# Engineering an antibody Fv against a PqqD family protein

The target was a PqqD family protein from Gammaproteobacteria, possibly one domain of a larger chain. Its site combined beta strands with a neighboring helix bearing aromatic and acidic side chains.

Target sequence: MTYINQKRKEVRTIQIEQELMLHDPAVHKVYVLNPTAVCVWDLCDGKHTIEQMVAAVSTQFDNTAQADISEDVQQTLDWFSEYGLLEKKGS

Starting Fv: VH: QVQLVESGGGLVKPGGSLRLSCVSSGFDFDKDDMSWVRQAPGGGLEWVANIDNKGAIKYYVDSVKGRFTSSRDNTKNSLFLQLNSLRAEDTGIYYCTRNSGDLANWGQGTLVTVSS VL: DVVLTQSPLSLPVILGQPASISCRSSQSVLEDDSNGYLNWFQQRPGQSPRRLIYKVTEKDSGVPERFSGSGSGTDFTLEISRVEAEDVGIYYCMQSLRKHPTFGQGTKVEIK

The two are predicted to dock like this:
């Protein structure tokens, strides 16, 4: 299955300080996102490109090592996909 | 050779706290997701927590949600699990596991006993 | 949650004879046309679990040739072609679809 970068609507969220808790009721699992992953998650609306996500992370975390940001964003999206947190392409 | 060594288990009363540690060697710790798996006294295995290789996404089973927190320090090849508000049903052996493709390597475990 | 049911739960065996352990899942553990996400672990007395087989049929490094995995969909089998004394212990199946692993209840293998 190929995933699109759009949050599944069933996933519930709770803000806990600087982290975001995601609850997927379909599998009864809870995930906790660090601030960088929250930034990526918030942009998973089916409308933002990966380049736009990298730019947002770079802006929000302005003294972060730049060499890792693009890799971090892609890995974060890969994890969202692997955990089934994103919408699948229409199939 | 891959080594995972857990520590920090012990006897605590219900409501107490423990901090588990796992020190690793023999692989690139910062390239792999890590998991905690516990084994109940009757032998049952339960995957409890996962943390990705950068610490960006942490996963927990519902039964420990809000009580357990995993973290990692990649500069020290170390994985941690903070256990708060412990309950009798949390009793078991806690294993540090390397999740390089579905729990490929396991430590020897550290015993957590929650008893009045 | 995906429930894995092992049978038998207790398996007395005779040295040199074959042994077979079944694992049935409540849902398919296949994703599209990929390999199944079904794994087998061995826990010898006093030791931690050790992975034997992943993706239904793939043996880990150092696993003896006498172990084999098979199955598809919801029904899976671990076979030991000729049981040796060192094979005593508890065997667990585990599914890891979408990285949400669940375990079977275990099968205790012991020599008659």
């Amino acid at each position: 299955m190929t995933y699109i970068n759009q949050k599944r609507k069933e996933v519930r969220t709770i803000q806990i300080e600087q982290e975001l808790m995601l609850h997927d009721p379909a599998v009864h699992k809870v995930y906790v996102l660090n601030p960088t992953a929250v930034c990526v998650w918030d942009l998973c609306d089916g409308k933002h490109t990966i380049e736009q996500m990298v730019a947002a992370v770079s802006t929000q975390f302005d003294n972060t090592a730049q060499a890792d940001i693009s890799e971090d964003v892609q890995q974060t999206l890969d994890w969202f996909s692997e955990y089934g947190l994103l919408e699948k392409k229409g199939s | 050779q891959v080594q995972l060594v857990e520590s920090g288990g012990g006897l605590v009363k219900p409501g107490g706290s423990l901090r588990l540690s796992c020190v690793s060697s023999g692989f690139d710790f910062d390239k792999d997701d890590m998991s905690w798996v516990r084994q109940a006294p009757g032998g049952g295995l339960e995957w409890v927590a996962n943390i990705d290789n950068k610490g960006a996404i942490k996963y927990y089973v519902d039964s420990v949600k809000g009580r357990f927190t995993s973290s990692r320090d990649n500069t020290k090849n170390s994985l941690f699990l903070q256990l708060n508000s412990l309950r009798a049903e949390d009793t078991g052996i806690y294993y540090c596991t390397r999740n390089s493709g579905d729990l490929a390597n396991w430590g020897q475990g550290t015993l957590v006993t929650v008893s009045s | 949650d995906v429930v894995l049911t092992q049978s038998p739960l207790s398996l007395p065996v005779i040295l040199g004879q074959p042994a077979s352990i079944s694992c049935r899942s409540s849902q398919s553990v296949l994703e599209d046309d990929s390999n199944g996400y079904l794994n087998w672990f061995q826990q010898r007395p006093g030791q931690s679990p050790r992975r034997l087989i992943y993706k239904v049929t793939e043996k880990d490094s150092g696993v003896p040739e006498r172990f084999s995995g098979s199955g598809s969909g919801t029904d899976f089998t671990l076979e030991i072609s000729r049981v040796e004394a060192e094979d005593v212990g508890i065997y667990y199946c585990m599914q890891s679809l979408r990285k949400h692993p669940t375990f079977g209840q275990g099968t205790k293998v012991e020599i008659k």

Every structure and outcome described here was predicted by computation, and none was measured. Numbering runs sequentially along each chain. Antibody residues are marked heavy or light, and all others belong to the target. Each mutant was built on and compared with the incumbent, the best design so far.

## CDR-H2 and the surrounding loops

Light K99G removed a CDR-L3 lysine that lay against target E82 and Y83 and formed a salt bridge with E82. With this mutation, the antibody was predicted to grip the target worse. No reliable pose emerged, but the lost charge pair was a plausible cause.

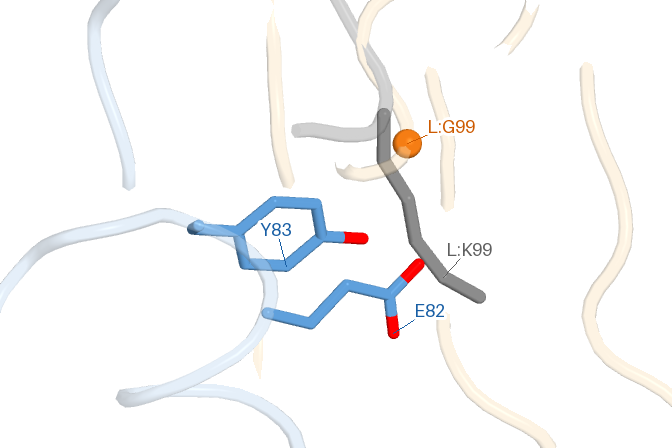
Light K99G is shown with target E82 and Y83, with the old side chain in gray, the new in orange and target residues in blue. The close-ups each come from a single predicted structure, whose polar contacts are dashed; some don't hold up in repeat predictions, and the text doesn't count them.

Heavy Y59W enlarged a CDR-H2 tyrosine that hydrogen-bonded to target K29 and rested against K29 and Y31. The prediction classified this mutant as affinity-reducing. Its placement was uncertain, and the larger ring may have fitted poorly against the strand.

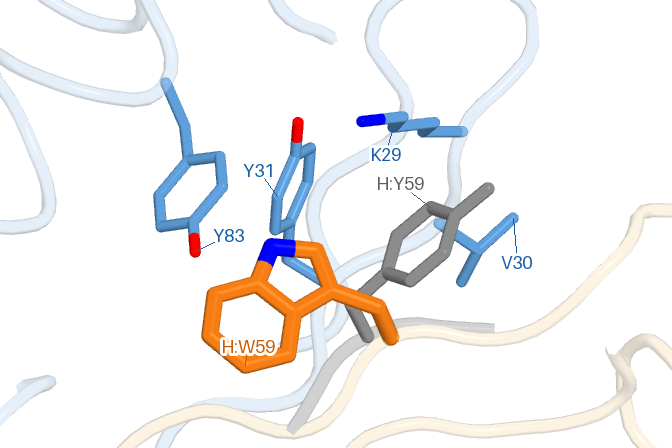
Heavy Y59W is shown with target K29, V30, Y31 and Y83.

Light D32S and light R98W came together. The aspartate had hydrogen-bonded to the backbone of target M1, while the arginine grazed E82, Y83 and G84. This variant was modelled as a weaker binder than the incumbent. It had no dependable pose, and the two effects could not be separated.

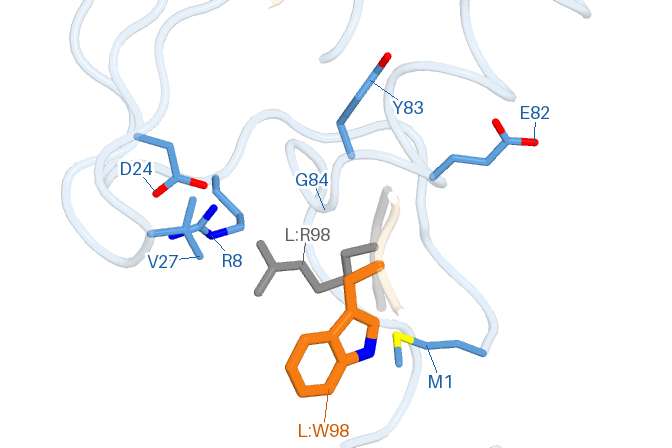
Light R98W is shown among target residues including M1, E82, Y83 and G84.

Heavy D33E lengthened a CDR-H1 residue that brushed target W79, while light E31L replaced a CDR-L1 residue without lasting contacts. The mutant showed predicted parity in affinity with the incumbent, which was retained. Heavy E33 hydrogen-bonded to W79 but approached the like-charged E82, and light L31 remained unengaged. Heavy K54 gained a hydrogen bond to Q75, and heavy K65 met M21. Repulsion may have offset these gains.

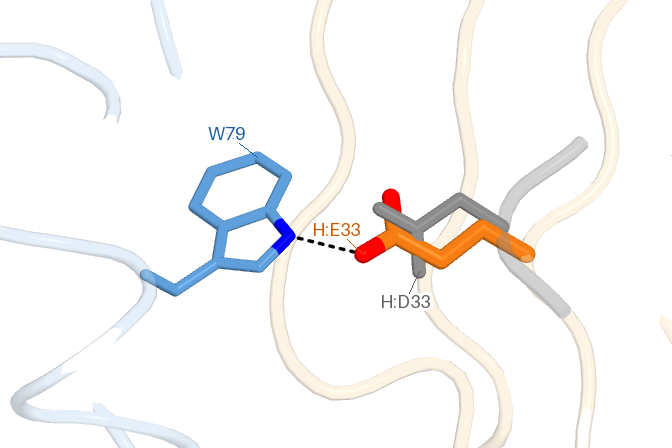
Heavy D33E is shown with target W79.

## Facing the aromatic helix

Heavy N50D altered a hydrogen-bond partner of target Y83. It came with heavy A56G, at an alanine that touched W79 and shared a backbone hydrogen bond with N34. The pair made predicted binding weaker. No convincing complex resulted, and either a partly buried charge or the missing methyl group could have been responsible.

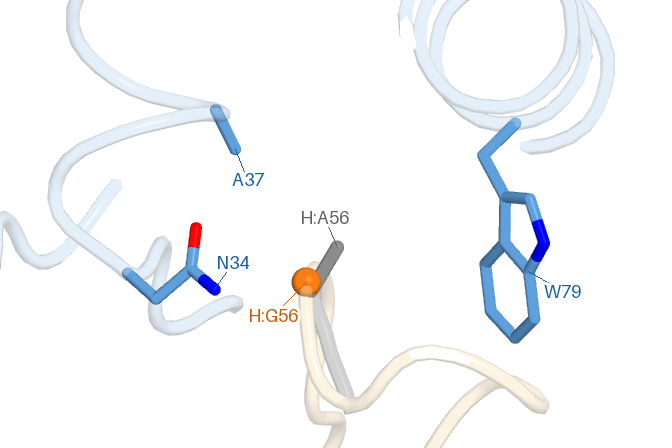
Heavy A56G is shown with target N34, A37 and W79.

Heavy N50Y changed the partner of target Y83 alone. Under this mutation, computed affinity went down. The pose was unresolved, perhaps because a ring could not fit where a small amide had bonded.

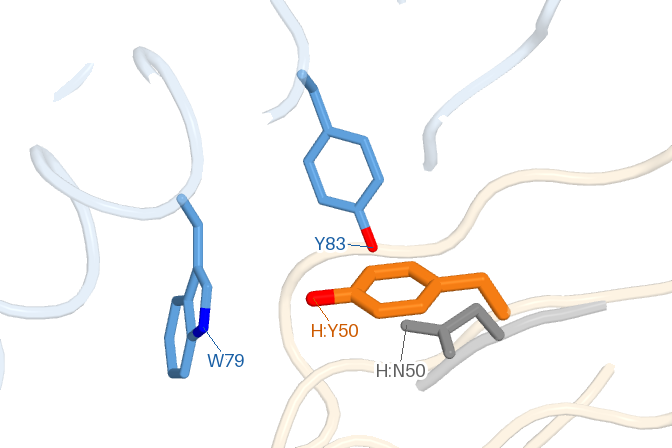
Heavy N50Y is overlaid on the earlier pose with target W79 and Y83.

Heavy D52G removed a side chain that leaned on target W79. The resulting antibody was expected to hold the target less firmly. Its contacts could not be established, but glycine may have left a gap or loosened the loop.

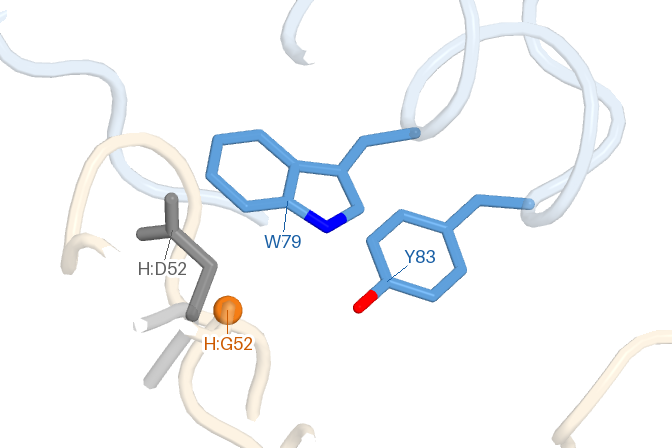
Heavy D52G is shown with target W79 and Y83.

Heavy D52M put a longer, nonpolar side chain at the same contact with target W79. This mutant was predicted to be affinity-reducing. It too lacked a trustworthy pose, suggesting that the site preferred aspartate's size or polarity despite the aromatic neighbor.

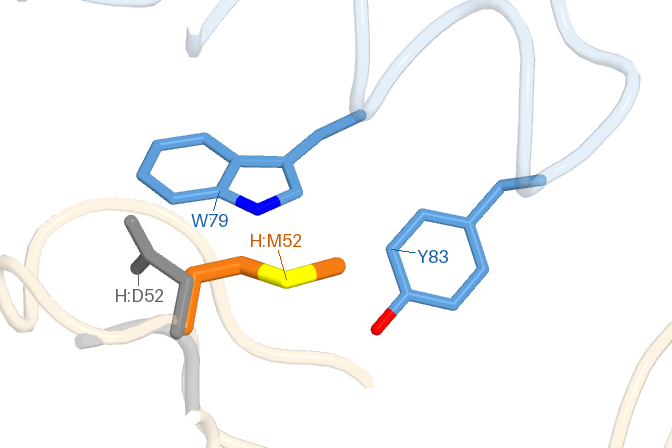
Heavy D52M is overlaid on the earlier pose with target W79 and Y83.

Heavy N50L replaced the amide bonded to target Y83, and light E31I changed a residue with no stable partner. The variant was a weaker predicted binder than the incumbent. Its orientation was unclear. Leucine's side chain cannot hydrogen-bond, which offered an explanation, although the light mutation might have contributed.

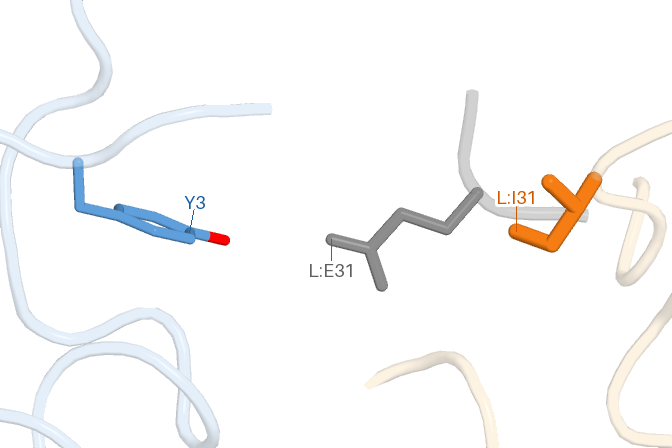
Light E31I is overlaid on the earlier pose with target Y3.

## CDR-L3 between strand and helix

Light H100N shortened a histidine that contacted target K29 and Y83 and hydrogen-bonded to Y31. The mutant showed a predicted gain in affinity and became the incumbent. Light N100 hydrogen-bonded to K29 instead, so a compact amide probably suited the lysine better than the ring had.

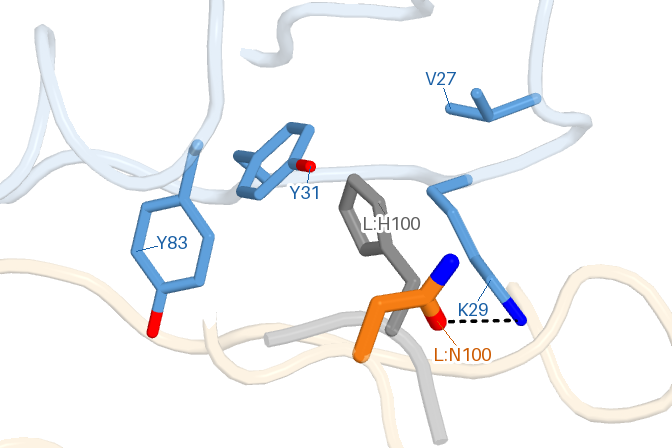
Light H100N is shown with target V27, K29, Y31 and Y83.

Light R98N neutralized an arginine that now lay near the positive target K88. The mutation made computed binding essentially no different and was not kept. The asparagine skimmed Y3, E82 and Y83, and heavy Y60 gained contact with V30. Any relief of repulsion apparently counted for little.

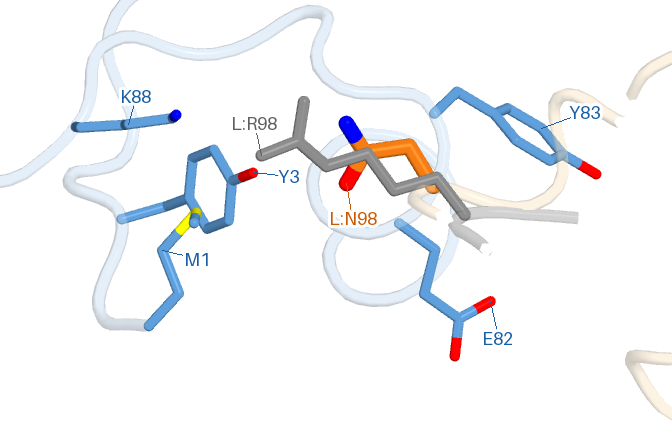
Light R98N is shown with target M1, Y3, E82, Y83 and K88.

## CDR-H2 across strand and helix

Heavy K58R changed a residue whose backbone hydrogen-bonded to that of target V32, while light L30E changed one without persistent contacts. Predicted affinity went up, and both mutations joined the incumbent. Heavy R58 kept the backbone bond, packed against V32 and formed a salt bridge with E19, whereas light E30 found no steady partner. Heavy D33 also gained a hydrogen bond to Y83, and light K99 settled against E82. Arginine's reach was a plausible explanation, but neither mutation was tested alone.

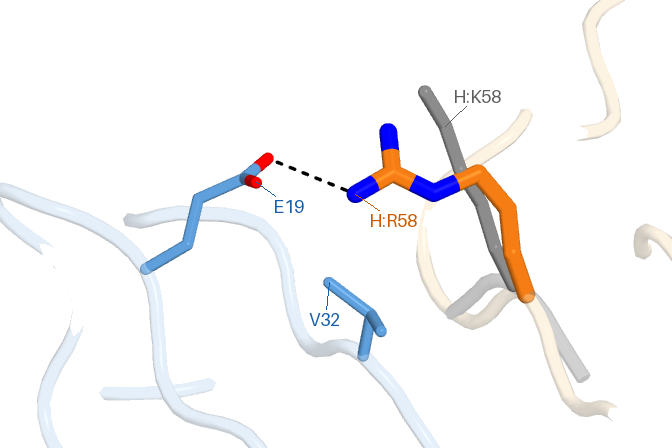
Heavy K58R is shown with target E19 and V32.

Heavy A56G and light R98G removed side chains resting on target W79 and E82, respectively. In the model, this antibody gripped the target worse. Heavy G56 kept its backbone bond to N34 but lost W79, and light G98 only grazed E82 and Y83. Packing of heavy K54 against W79 and heavy I57 against Y31 also disappeared, suggesting that the pair loosened the wider interface.

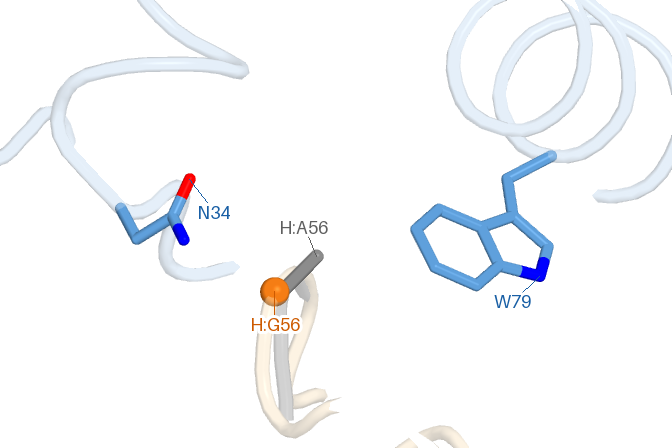
Heavy A56G is shown with target N34 and W79.

Heavy D52W enlarged the aspartate touching target W79, and light E31K reversed a charge with no regular target contact. The prediction classified this mutant as strongly affinity-reducing. No credible pose was found. Crowding at W79 would agree with the earlier preference for heavy D52, though the charge reversal could also have mattered.

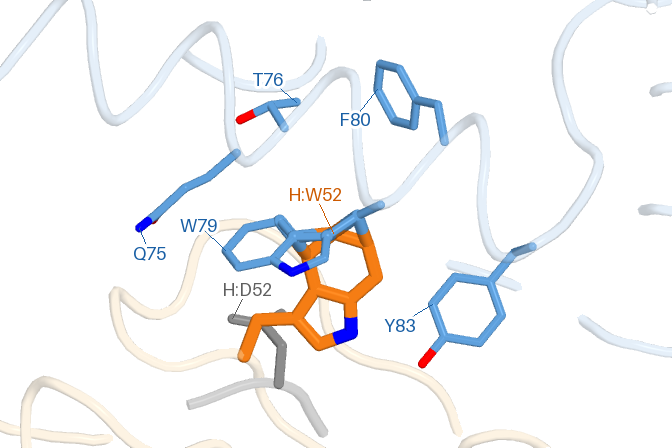
Heavy D52W is shown with target Q75, T76, W79, F80 and Y83.

Heavy Y59P replaced the tyrosine, which now lay against target K29, Y31 and Y83. This variant was a far stronger predicted binder and became the incumbent. Proline retained the Y31 and Y83 contacts, and heavy N50 took over from heavy D33 in hydrogen-bonding to Y83. The contacts alone did not explain so large a gain. Proline may have stiffened the backbone or relieved crowding, consistent with the earlier loss with tryptophan.

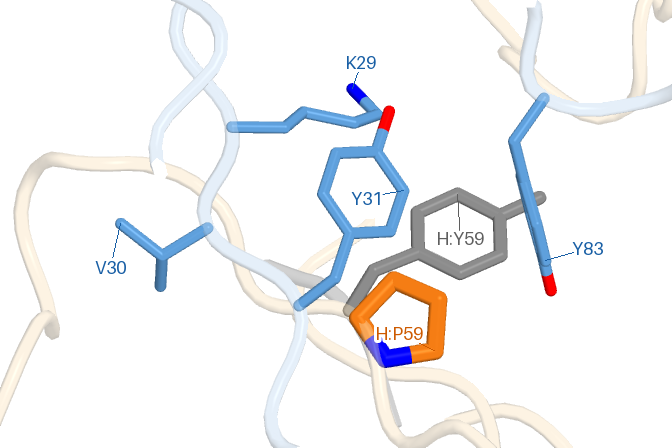
Heavy Y59P is shown with target K29, V30, Y31 and Y83.

Heavy R58Y exchanged the arginine that bridged to target E19 and met V32 through both packing and a backbone bond. The mutant showed a large predicted loss in affinity. It could not be placed reliably, perhaps because tyrosine sacrificed the charge pair and disturbed the backbone pairing.

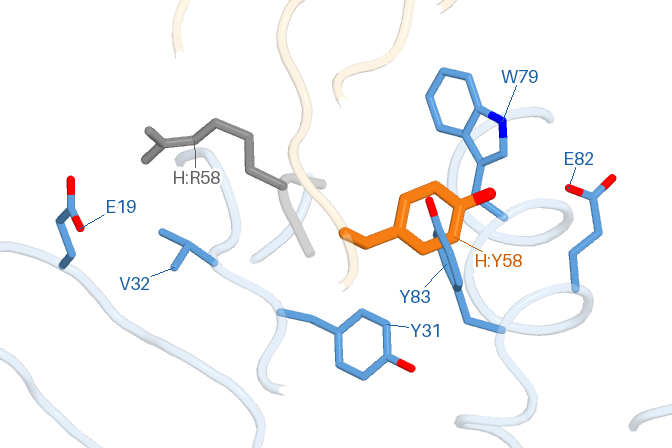
Heavy R58Y is overlaid on the earlier pose with target residues including E19, Y31 and V32.

## The light-chain rim

Light D32G removed an aspartate that no longer held a steady target contact. It left predicted binding about the same and was not adopted. Glycine was likewise unengaged, suggesting that this side chain was dispensable here.

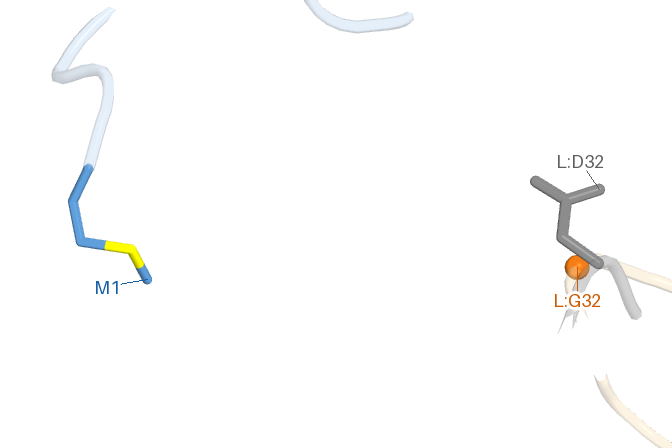
Light D32G is shown with target M1.

Light R98Y replaced an arginine that now hydrogen-bonded to target Y3 while lying near K88. Computed affinity held steady, and the incumbent stayed. Tyrosine only brushed E82 and Y83, so the lost bond and reduced repulsion may have cancelled.

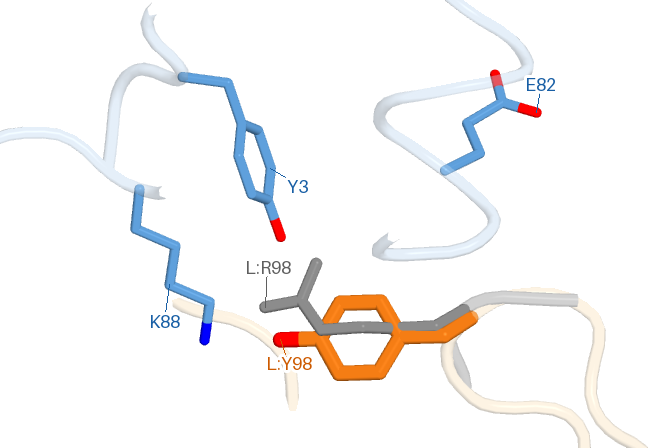
Light R98Y is shown with target Y3, E82 and K88.

## The whole interface

The best design carried heavy K58R and Y59P with light L30E and H100N. It was predicted to bind far better than the starting Fv, with a confidently modelled interface.

Final Fv: VH: QVQLVESGGGLVKPGGSLRLSCVSSGFDFDKDDMSWVRQAPGGGLEWVANIDNKGAIRPYVDSVKGRFTSSRDNTKNSLFLQLNSLRAEDTGIYYCTRNSGDLANWGQGTLVTVSS VL: DVVLTQSPLSLPVILGQPASISCRSSQSVEEDDSNGYLNWFQQRPGQSPRRLIYKVTEKDSGVPERFSGSGSGTDFTLEISRVEAEDVGIYYCMQSLRKNPTFGQGTKVEIK

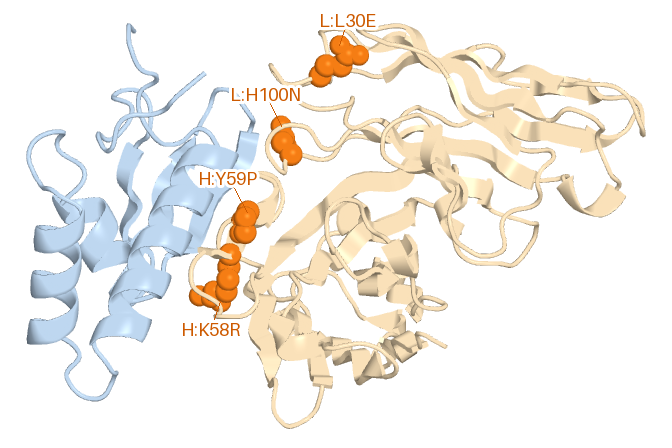
The final complex is shown with the target in pale blue, the antibody in pale orange and the mutated side chains as orange spheres.

The predictions favored an interface carried by CDR-H2 and the adjoining framework. Heavy A56, R58, Y60 and D62 formed backbone hydrogen bonds with target N34, V32, V30 and H28, respectively. Heavy I57, never mutated, nestled among Y31, L33, W79, F80 and Y83.

Around this core, the models preferred compact side chains: asparagine at heavy 50 for Y83, aspartate at heavy 52 and probably alanine at heavy 56 for W79, proline at heavy 59 for Y31 and Y83, and asparagine at light 100 for K29. Positive residues complemented the target's acids, with heavy R58 meeting E19, heavy K54 meeting D72 and light K99 meeting E82.

The predictions argued against aromatic bulk at heavy 50, 58 and 59, against replacing heavy D52, and against removing the light K99 side chain. Light 32 and 98 tolerated the single mutations tried but offered no predicted gain.